# A nanobody against a helix of the bacterial ribonuclease P protein

Target, the protein component of bacterial ribonuclease P: MKATREELKKLDRLKKRSDFLLVNANAANPGGKWVSKSMIVLAAPNGLDIKRVGFTATKKTDKSAVARNRMKRRLRAVAADVLANNAKTGMDYVLLARQDTVTRPYEELTRDLLWCIRKMGHAVD

Starting nanobody (VHH): DVQLVESGGGLVQPGGSLRLSCAASESFPDPDFYAWYRQGPGEQRELVAVILSKDLIAYADSVKGRFTISRDNAKNMVYLLMSNLRPEDTAVYYCNRNADVPWGQGTQVTVSS

Predicted structure:
């Protein structure tokens, strides 16, 4: 596990609404979207030598703000465990919560995220 | 059935300009974002620009500073002003709305000396 500290530095957060918008619009293109039981993953190239991740939970997913915040916290933890070591650099990701995000076992969330990035073609080997 | 019709393409020399237009065949009561995409010869379709509002716009890095997306909400029209065109901008250009309508025929832009 050498160089893991440098790889962890390459996973940043998406914060700007325009960056989320670009990722959402790219969903129409190959490798831009994949749906799993616990989450939806969107992706777009960012033109940088890093990877970034953002999180979305909407009122359509759950009207409770507490539940939406918990969904995002769980997705944040899963992203830190999975994307840092398994995702290619140069990509922005948006993880969208589904109703089951708050209740599914953590191990299922990690498996779903890894499966999504593999299916989308963004996983390192 | 709703269709988006792209127009305004053509043959232009490097450094030239074109304005593309995107018109819906019918008005939509509550549209999401609009985006322009392009597909060059032998390439996959790529995102060029996206607009939700005049204050929320994003561009692909390859076109930043050269292309401007805008929309006219009253007319349900979206525009792409392309400036300082380069040969690598040669492509069929398409518009779509949250990828939820059928893709149109597109409009060809050819940049050649």
């Amino acid at each position: 596990m050498k160089a893991t500290r440098e790889e962890l530095k390459k996973l940043d957060r998406l914060k700007k609404r325009s960056d989320f918008l670009l990722v959402n619009a790219n969903a129409a293109n190959p490798g831009g979207k994949w749906v799993s039981k616990s989450m939806i993953v969107l992706a777009a190239p960012n033109g940088l030598d890093i990877k970034r991740v953002g999180f979305t939970a909407t009122k359509k997913t759950d009207k409770s703000a507490v539940a939406r915040n918990r969904m995002k916290r769980r997705l944040r933890a899963v992203a830190a465990d999975v994307l840092a070591n398994n995702a290619k650099t140069g990509m922005d990701y948006v993880l969208l919560a589904r109703q089951d995000t708050v209740t599914r076992p953590y191990e299922e969330l990690t498996r779903d995220l890894l499966w999504c990035i593999r299916k989308m073609g963004h996983a390192v080997d | 059935d709703v269709q988006l019709v792209e127009s305004g393409g053509g043959l232009v020399q490097p450094g030239g300009s074109l304005r593309l237009s995107c018109a819906a065949s019918e008005s939509f009561p509550d549209p999401d974002f609009y985006a322009w995409y392009r597909q060059g010869p032998g390439e996959q379709r790529e995102l060029v620009a996206v607009i939700l509002s005049k204050d929320l716009i994003a561009y692909a890095d390859s076109v930043k500073g050269r292309f401007t997306i805008s929309r006219d909400n009253a007319k349900n029209m979206v525009y792409l002003l392309m400036s300082n065109l380069r040969p690598e901008d040669t492509a069929v250009y398409y518009c779509n709305r949250n990828a939820d309508v059928p893709w149109g025929q597109g409009t060809q832009v050819t940049v050649s000396s």

The site centred on a helical stretch of the target, from Arg17 to Ala28, and the loop that follows at Asn29. Target Leu21, Leu22 and Ala25 formed a nonpolar patch, which the nanobody covered with Phe33 from CDR1, Leu47 from the framework, and Val50, Leu52 and Ala58 from CDR2. Toward one end of the helix, nanobody Leu56 lay against target Arg17 and Ser18. At the other end, Ala99 of CDR3 and framework Trp103 met target Ala28, while framework Tyr37 and Arg45 supplied hydrogen bonds. Residues are numbered sequentially along each chain, without an antibody numbering scheme.

All structures and binding outcomes described here came from computational prediction, and none was measured. Every replacement was made in the nanobody, and each mutant was compared with the template, meaning the best design up to that point.

## CDR2 and the face of the helix

With Ala58→Gly, predicted binding was improved. Alanine had rested against target Ser18 and Leu22, whereas glycine only grazed Leu22. Elsewhere, nanobody Val50 gained contact with target Leu22, and Ala99 with target Ala25. Removing a methyl group may have let the neighbouring side chains settle closer to the helix. This mutant became the template.

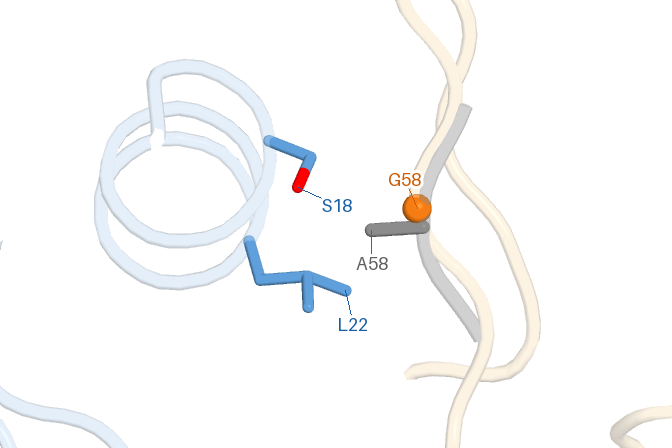
Ala58→Gly beside target Ser18 and Leu22, with the old side chain in gray, the new residue in orange and target residues in blue. Here and below, any dashes link polar atoms that lie close in one sampled model; the discussion ignores those that don't recur across predictions.

The mutant combining Phe33→Tyr, Val50→Phe and Gly58→Val underperformed badly in silico. In the template, Phe33 had touched target Leu21, Asn24 and Ala25, Val50 had covered the nonpolar patch, and Gly58 had skimmed Leu22. The mutant could not be placed reliably on the target. All three replacements added bulk, so crowding was plausible, but none could be blamed individually. The template was kept.

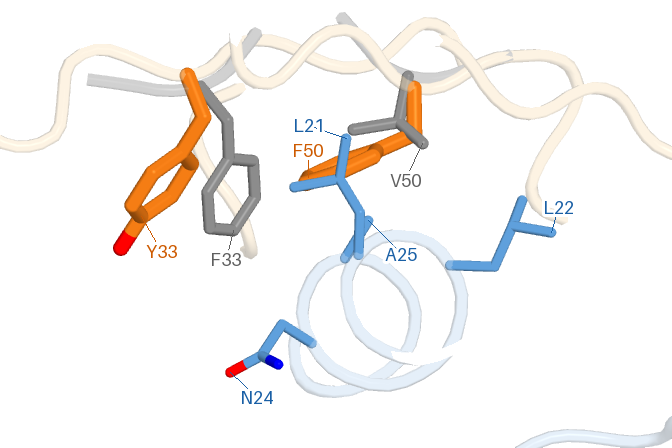
Phe33→Tyr and Val50→Phe, overlaid on the template's pose, with target Leu21, Leu22, Asn24 and Ala25.

Lys54→Asp was predicted to be highly damaging and was discarded. The lysine had made no lasting contact with the target, yet the mutant had no dependable binding mode. Reversing a charge can alter a loop's shape or electrostatics, but the contacts did not explain this result.

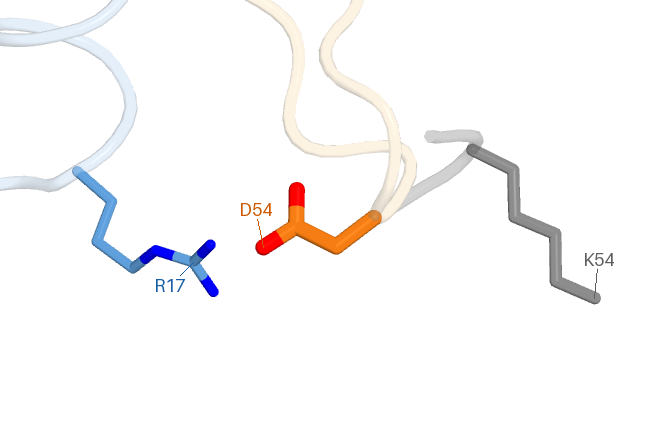
Lys54→Asp, overlaid on the template's pose, with target Arg17.

Val50→Leu was expected to reduce affinity sharply. Valine had sat against target Leu21, Leu22 and Ala25, and with leucine the prediction no longer settled on a convincing complex. Both residues are hydrophobic, but leucine is longer and branches farther from the backbone, which suggested that shape mattered here. Valine stayed.

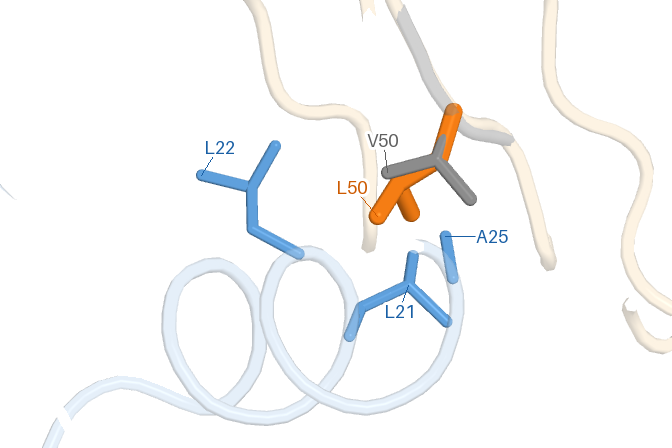
Val50→Leu, overlaid on the template's pose, with target Leu21, Leu22 and Ala25.

## The CDR loops around target Leu21 and Ala28

A mutant carrying Leu52→Ala, Leu56→Gln and Ala99→Met was predicted to bind much worse. Ala52 still touched target Leu21, but Gln56 kept Arg17 while losing Ser18, and Met99 kept Ala28 while losing Ala25. Nanobody Phe33 also lost its contact with target Asn24, and Tyr37 its close fit against Ala25, although Arg45 added a backbone hydrogen bond to target Asn29. The fit along the helix appeared looser, with no single replacement clearly responsible, and the mutant was dropped.

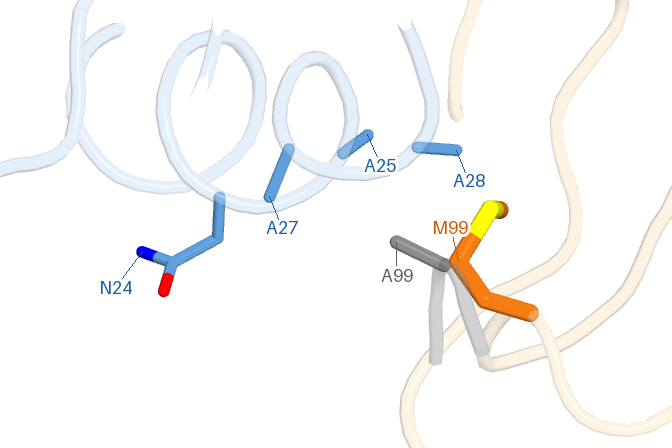
Ala99→Met with target Asn24, Ala25, Ala27 and Ala28.

Together, Phe33→Tyr, Leu52→Asp and Ala99→Gly were predicted to be advantageous. Tyr33 retained target Leu21 and Ala25 but not Asn24, and Asp52 lay against Leu21 as leucine had. Gly99 only brushed target Ala28, where alanine had met both Ala25 and Ala28. Nanobody Leu56 now reached target Leu21 and Arg45 gained a backbone hydrogen bond to target Asn29, while Tyr37 lost its close fit against Ala25.

A small resettling of the nanobody may have helped, though the preceding mutant had shown that the extra hydrogen bond was not sufficient. The gain belonged to the combination, and all three replacements passed into the new template.

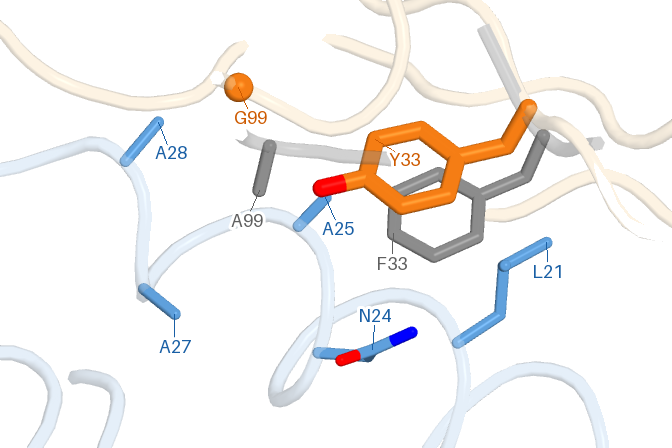
Phe33→Tyr and Ala99→Gly with target Leu21, Asn24, Ala25, Ala27 and Ala28.

## The centre and edge of the nonpolar patch

Ile57→Val left predicted binding essentially unchanged. Isoleucine had made only glancing contact with target Ser18 and Leu21, and valine still grazed Ser18. The missing carbon had probably contributed little at so peripheral a position. With no gain, the template kept Ile57.

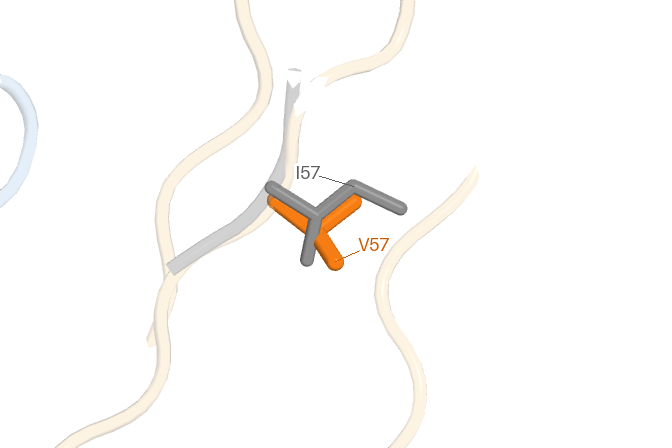
Ile57→Val, with no target residue near enough to be drawn.

Predicted binding was greatly reduced by Val50→Trp. Where valine had fitted against target Leu21, Leu22 and Ala25, tryptophan gave no trustworthy arrangement of the two proteins. If leucine was already too long for this space, an indole ring was unlikely to fit. The replacement was rejected.

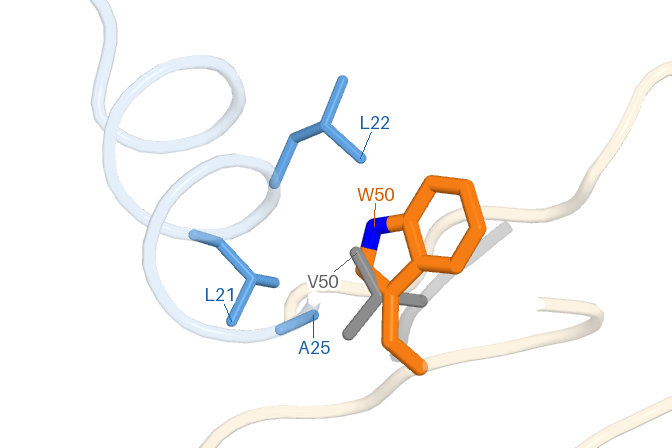
Val50→Trp with target Leu21, Leu22 and Ala25.

The Asp52→Phe mutant fell far behind the template in silico and was set aside. Phenylalanine touched target Leu21, as aspartate had, but nanobody Leu56 lost its own contact with that leucine. The ring may have displaced its neighbour, and the loss of the negative charge may also have mattered. A more hydrophobic residue beside a leucine was no guarantee of a better design.

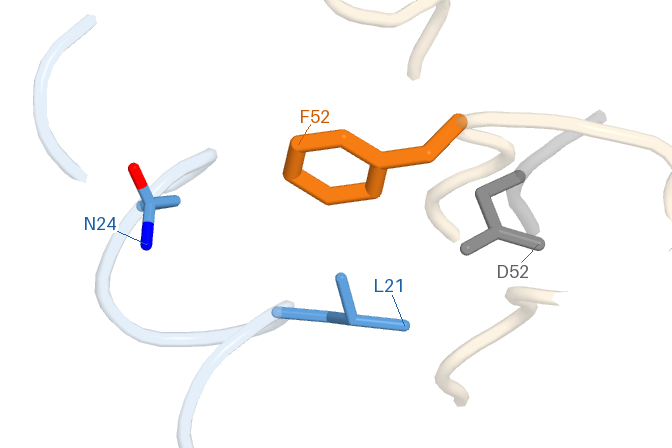
Asp52→Phe with target Leu21 and Asn24.

## CDR1 and CDR2 on either side of target Leu21

Reverting Tyr33→Phe was predicted to be tolerated. Phenylalanine kept the contacts with target Leu21 and Ala25 and recovered the one with Asn24. The hydroxyl therefore seemed dispensable, implying that the earlier three-residue gain owed more to Asp52, Gly99 or both. Tyr33 remained in the template.

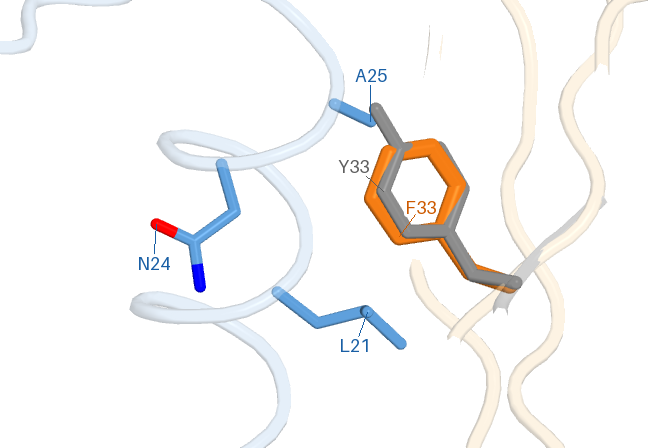
Tyr33→Phe with target Leu21, Asn24 and Ala25.

Leu56→Val was expected to have little effect on affinity. The shorter side chain still touched target Arg17, Ser18 and Leu21, and nanobody Asp52 now formed a salt bridge with Arg17. That pairing brought no net benefit, perhaps because charged groups near a surface are already well satisfied by water. The template retained leucine.

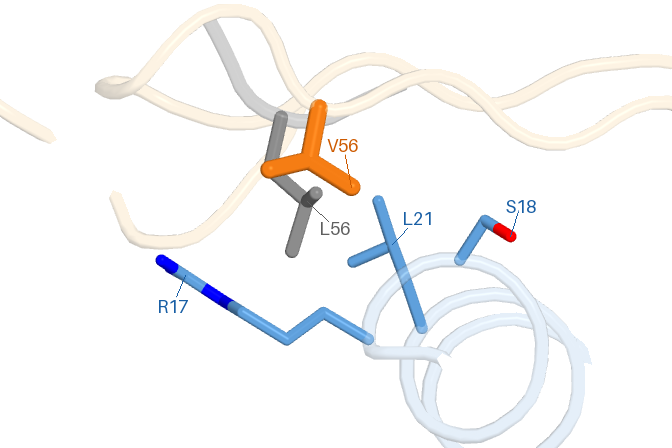
Leu56→Val with target Arg17, Ser18 and Leu21.

The Tyr33→His mutant performed about as well as the template in silico and did not replace it. Histidine met target Leu21 and Ala25 just as tyrosine had. A flat ring seemed to be enough here, even a smaller and more polar one.

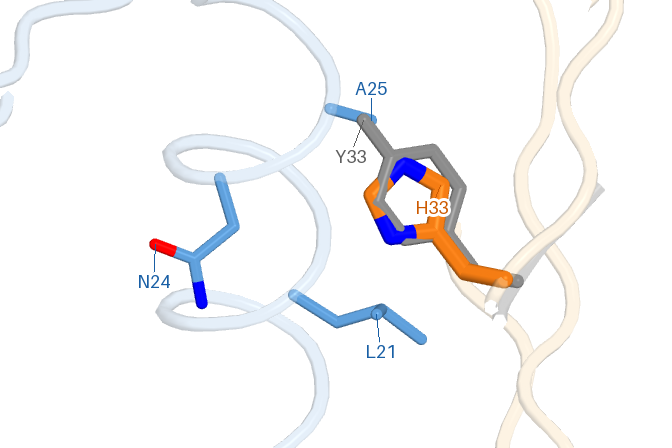
Tyr33→His with target Leu21, Asn24 and Ala25.

## Along CDR2, from target Arg17 to Leu22

Gly58→Met was predicted to be severely damaging. Methionine pressed against target Ser18 and Leu22, which glycine had only skimmed. Nanobody Tyr33 gained a hydrogen bond to the backbone of target Asn24, and Asp52 a salt bridge with target Arg17. However, Val50 lost target Leu22, Leu47 lost target Asn26, and Arg45 lost its backbone hydrogen bond to target Asn29. The long side chain probably acted as a wedge, undoing the closer fit seen with Ala58→Gly. Glycine was kept.

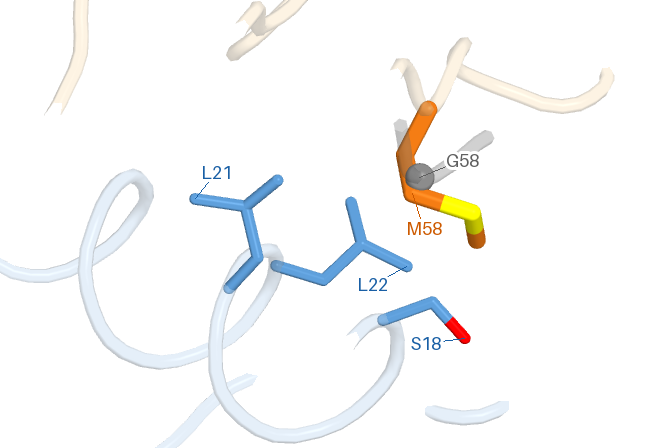
Gly58→Met with target Ser18, Leu21 and Leu22.

With Asp52→Asn, the nanobody was predicted to bind far worse. Aspartate had lain against target Leu21, whereas asparagine touched Leu22 and hydrogen-bonded to the backbone of target Pro45, which pointed to a shifted binding mode. The two side chains are nearly the same size, so charge or hydrogen-bonding pattern was the likely difference. The template showed no steady salt bridge from Asp52, however, leaving the mechanism uncertain. Aspartate stayed.

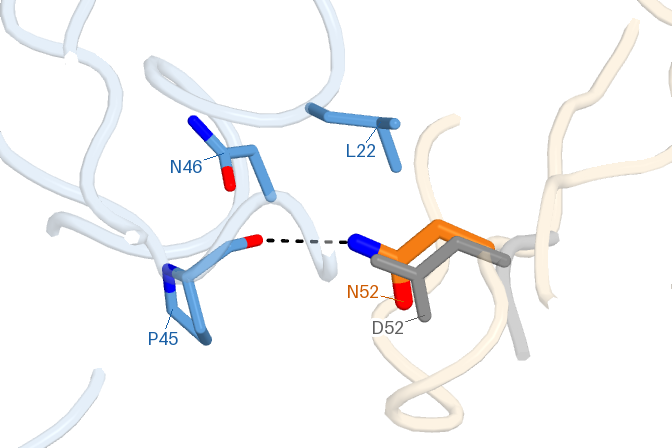
Asp52→Asn, with the template overlaid on the mutant's pose, near target Leu22, Pro45 and Asn46.

The combination of Asp52→Ile, Leu56→Ile and Tyr59→Phe strongly underperformed in silico. Ile52 kept the contact with target Leu21, and Phe59 grazed Leu22 much as tyrosine had. Ile56 held only target Arg17, giving up Ser18 and Leu21. Nanobody Tyr33 gained a hydrogen bond to the backbone of target Asn24, and Asp61 a contact with target Gly47. Losing the aspartate and thinning the contacts at position 56 were both possible causes, and none of these replacements was adopted.

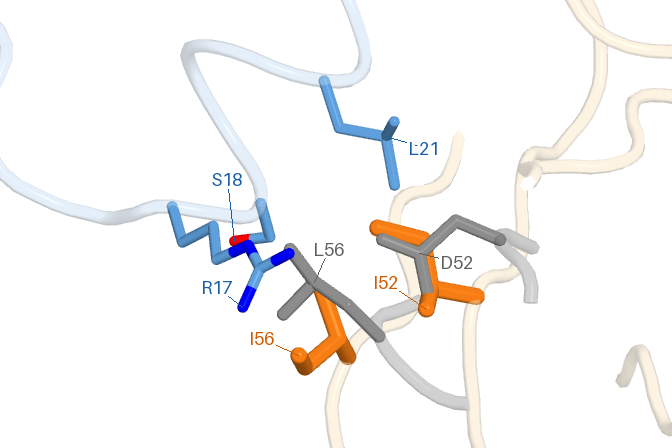
Leu56→Ile and Asp52→Ile with target Arg17, Ser18 and Leu21.

For Val50→Pro, Ile57→Asp and Tyr59→Phe together, predicted binding dropped steeply. Val50 had covered the target's nonpolar patch, while Ile57 and Tyr59 had lain at its margin, and the mutant yielded no reliable complex. Proline removes a backbone hydrogen-bond donor and could have distorted the strand at position 50, but its effect was not isolated. The template stood.

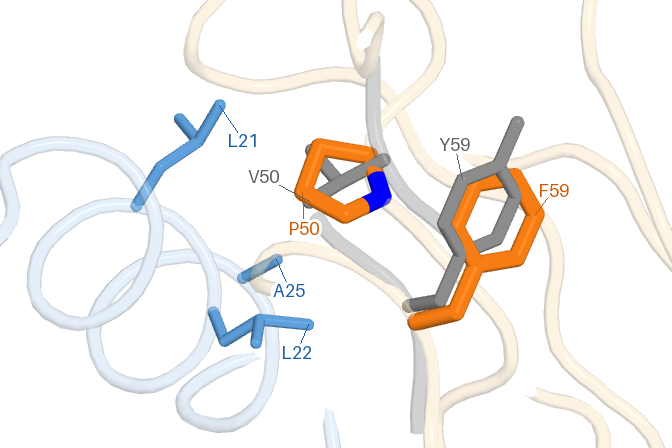
Val50→Pro and Tyr59→Phe, overlaid on the template's pose, with target Leu21, Leu22 and Ala25.

## The contacts flanking target Ala25

Tyr33→Phe, Asp52→Pro and Gly99→Gln were jointly expected to reduce affinity by a wide margin. The original residues had met target Leu21, Ala25 and, lightly, Ala28, but the mutant's placement was too uncertain to assign contacts. Since Phe33 alone had been tolerated, suspicion fell on proline in place of the aspartate, the larger residue at position 99, or both. The mutant was not carried forward.

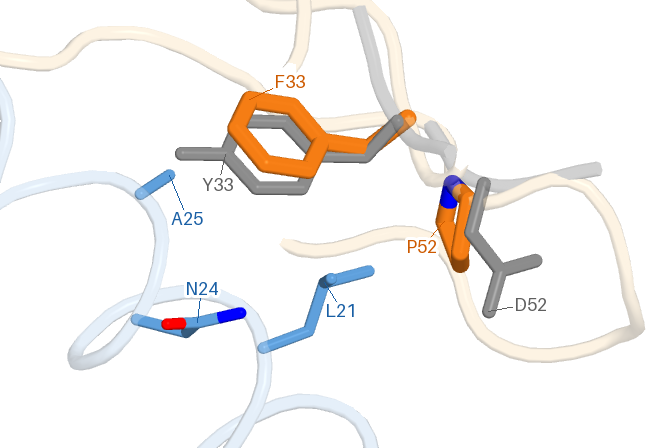
Tyr33→Phe and Asp52→Pro, overlaid on the template's pose, with target Leu21, Asn24 and Ala25.

Predicted binding was about the same after Tyr33→Trp. Tryptophan touched the same target residues as tyrosine, Leu21 and Ala25. This position evidently had room for a larger ring but gained nothing from it, and tyrosine was retained.

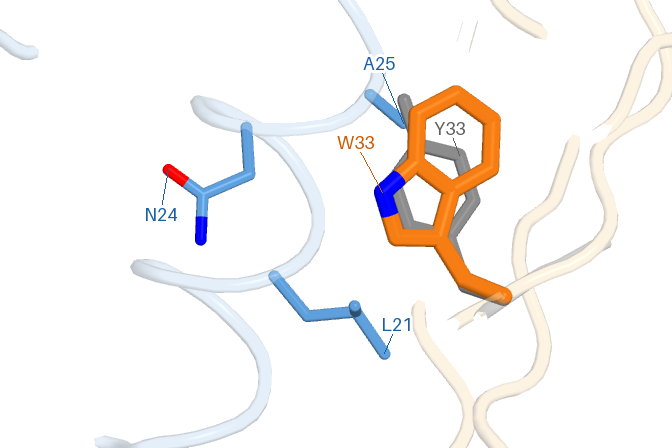
Tyr33→Trp with target Leu21, Asn24 and Ala25.

## The complex as a whole

The best design carried Phe33→Tyr, Leu52→Asp, Ala58→Gly and Ala99→Gly. It was predicted to bind far better than the starting nanobody, and its interface was modelled with confidence.

Final nanobody: DVQLVESGGGLVQPGGSLRLSCAASESFPDPDYYAWYRQGPGEQRELVAVIDSKDLIGYADSVKGRFTISRDNAKNMVYLLMSNLRPEDTAVYYCNRNGDVPWGQGTQVTVSS

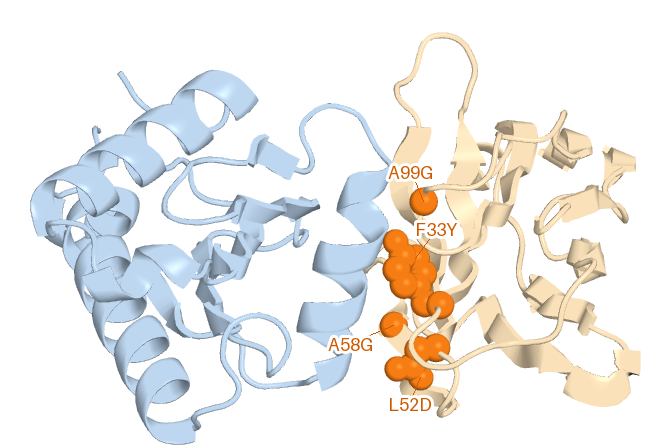
The final complex, with the target in pale blue, the nanobody in pale orange and the side chains that differ from the start as orange spheres.

The predictions favored a close fit over the target's Leu21, Leu22 and Ala25. On the nanobody, that meant compact valine at position 50 and glycine at 58, which seemed to leave room for the helix. Position 33 accepted every aromatic ring tried, and position 56 accepted leucine or valine against target Arg17, Ser18 and Leu21. Aspartate at 52 was clearly preferred to asparagine or phenylalanine. Glycine at 99 belonged to the best combination, although it was never tested alone.

The framework carried the rest of the modelled interface and was never varied. Leu47 lay against target Leu22, Ala25 and Asn26, and Trp103 against Ala28. Tyr37 hydrogen-bonded to the backbone of target Ala25, and Arg45 to the backbone of Ala28 and to Asn29.

The predictions disfavored added bulk at nanobody positions 50 and 58, loss of Asp52, and aspartate in place of Lys54. Combinations with proline in CDR2 or a long side chain at 99 also fared poorly. Above all, they favored keeping the nanobody seated along the whole helix, since a new hydrogen bond or salt bridge did not make up for a disturbed fit.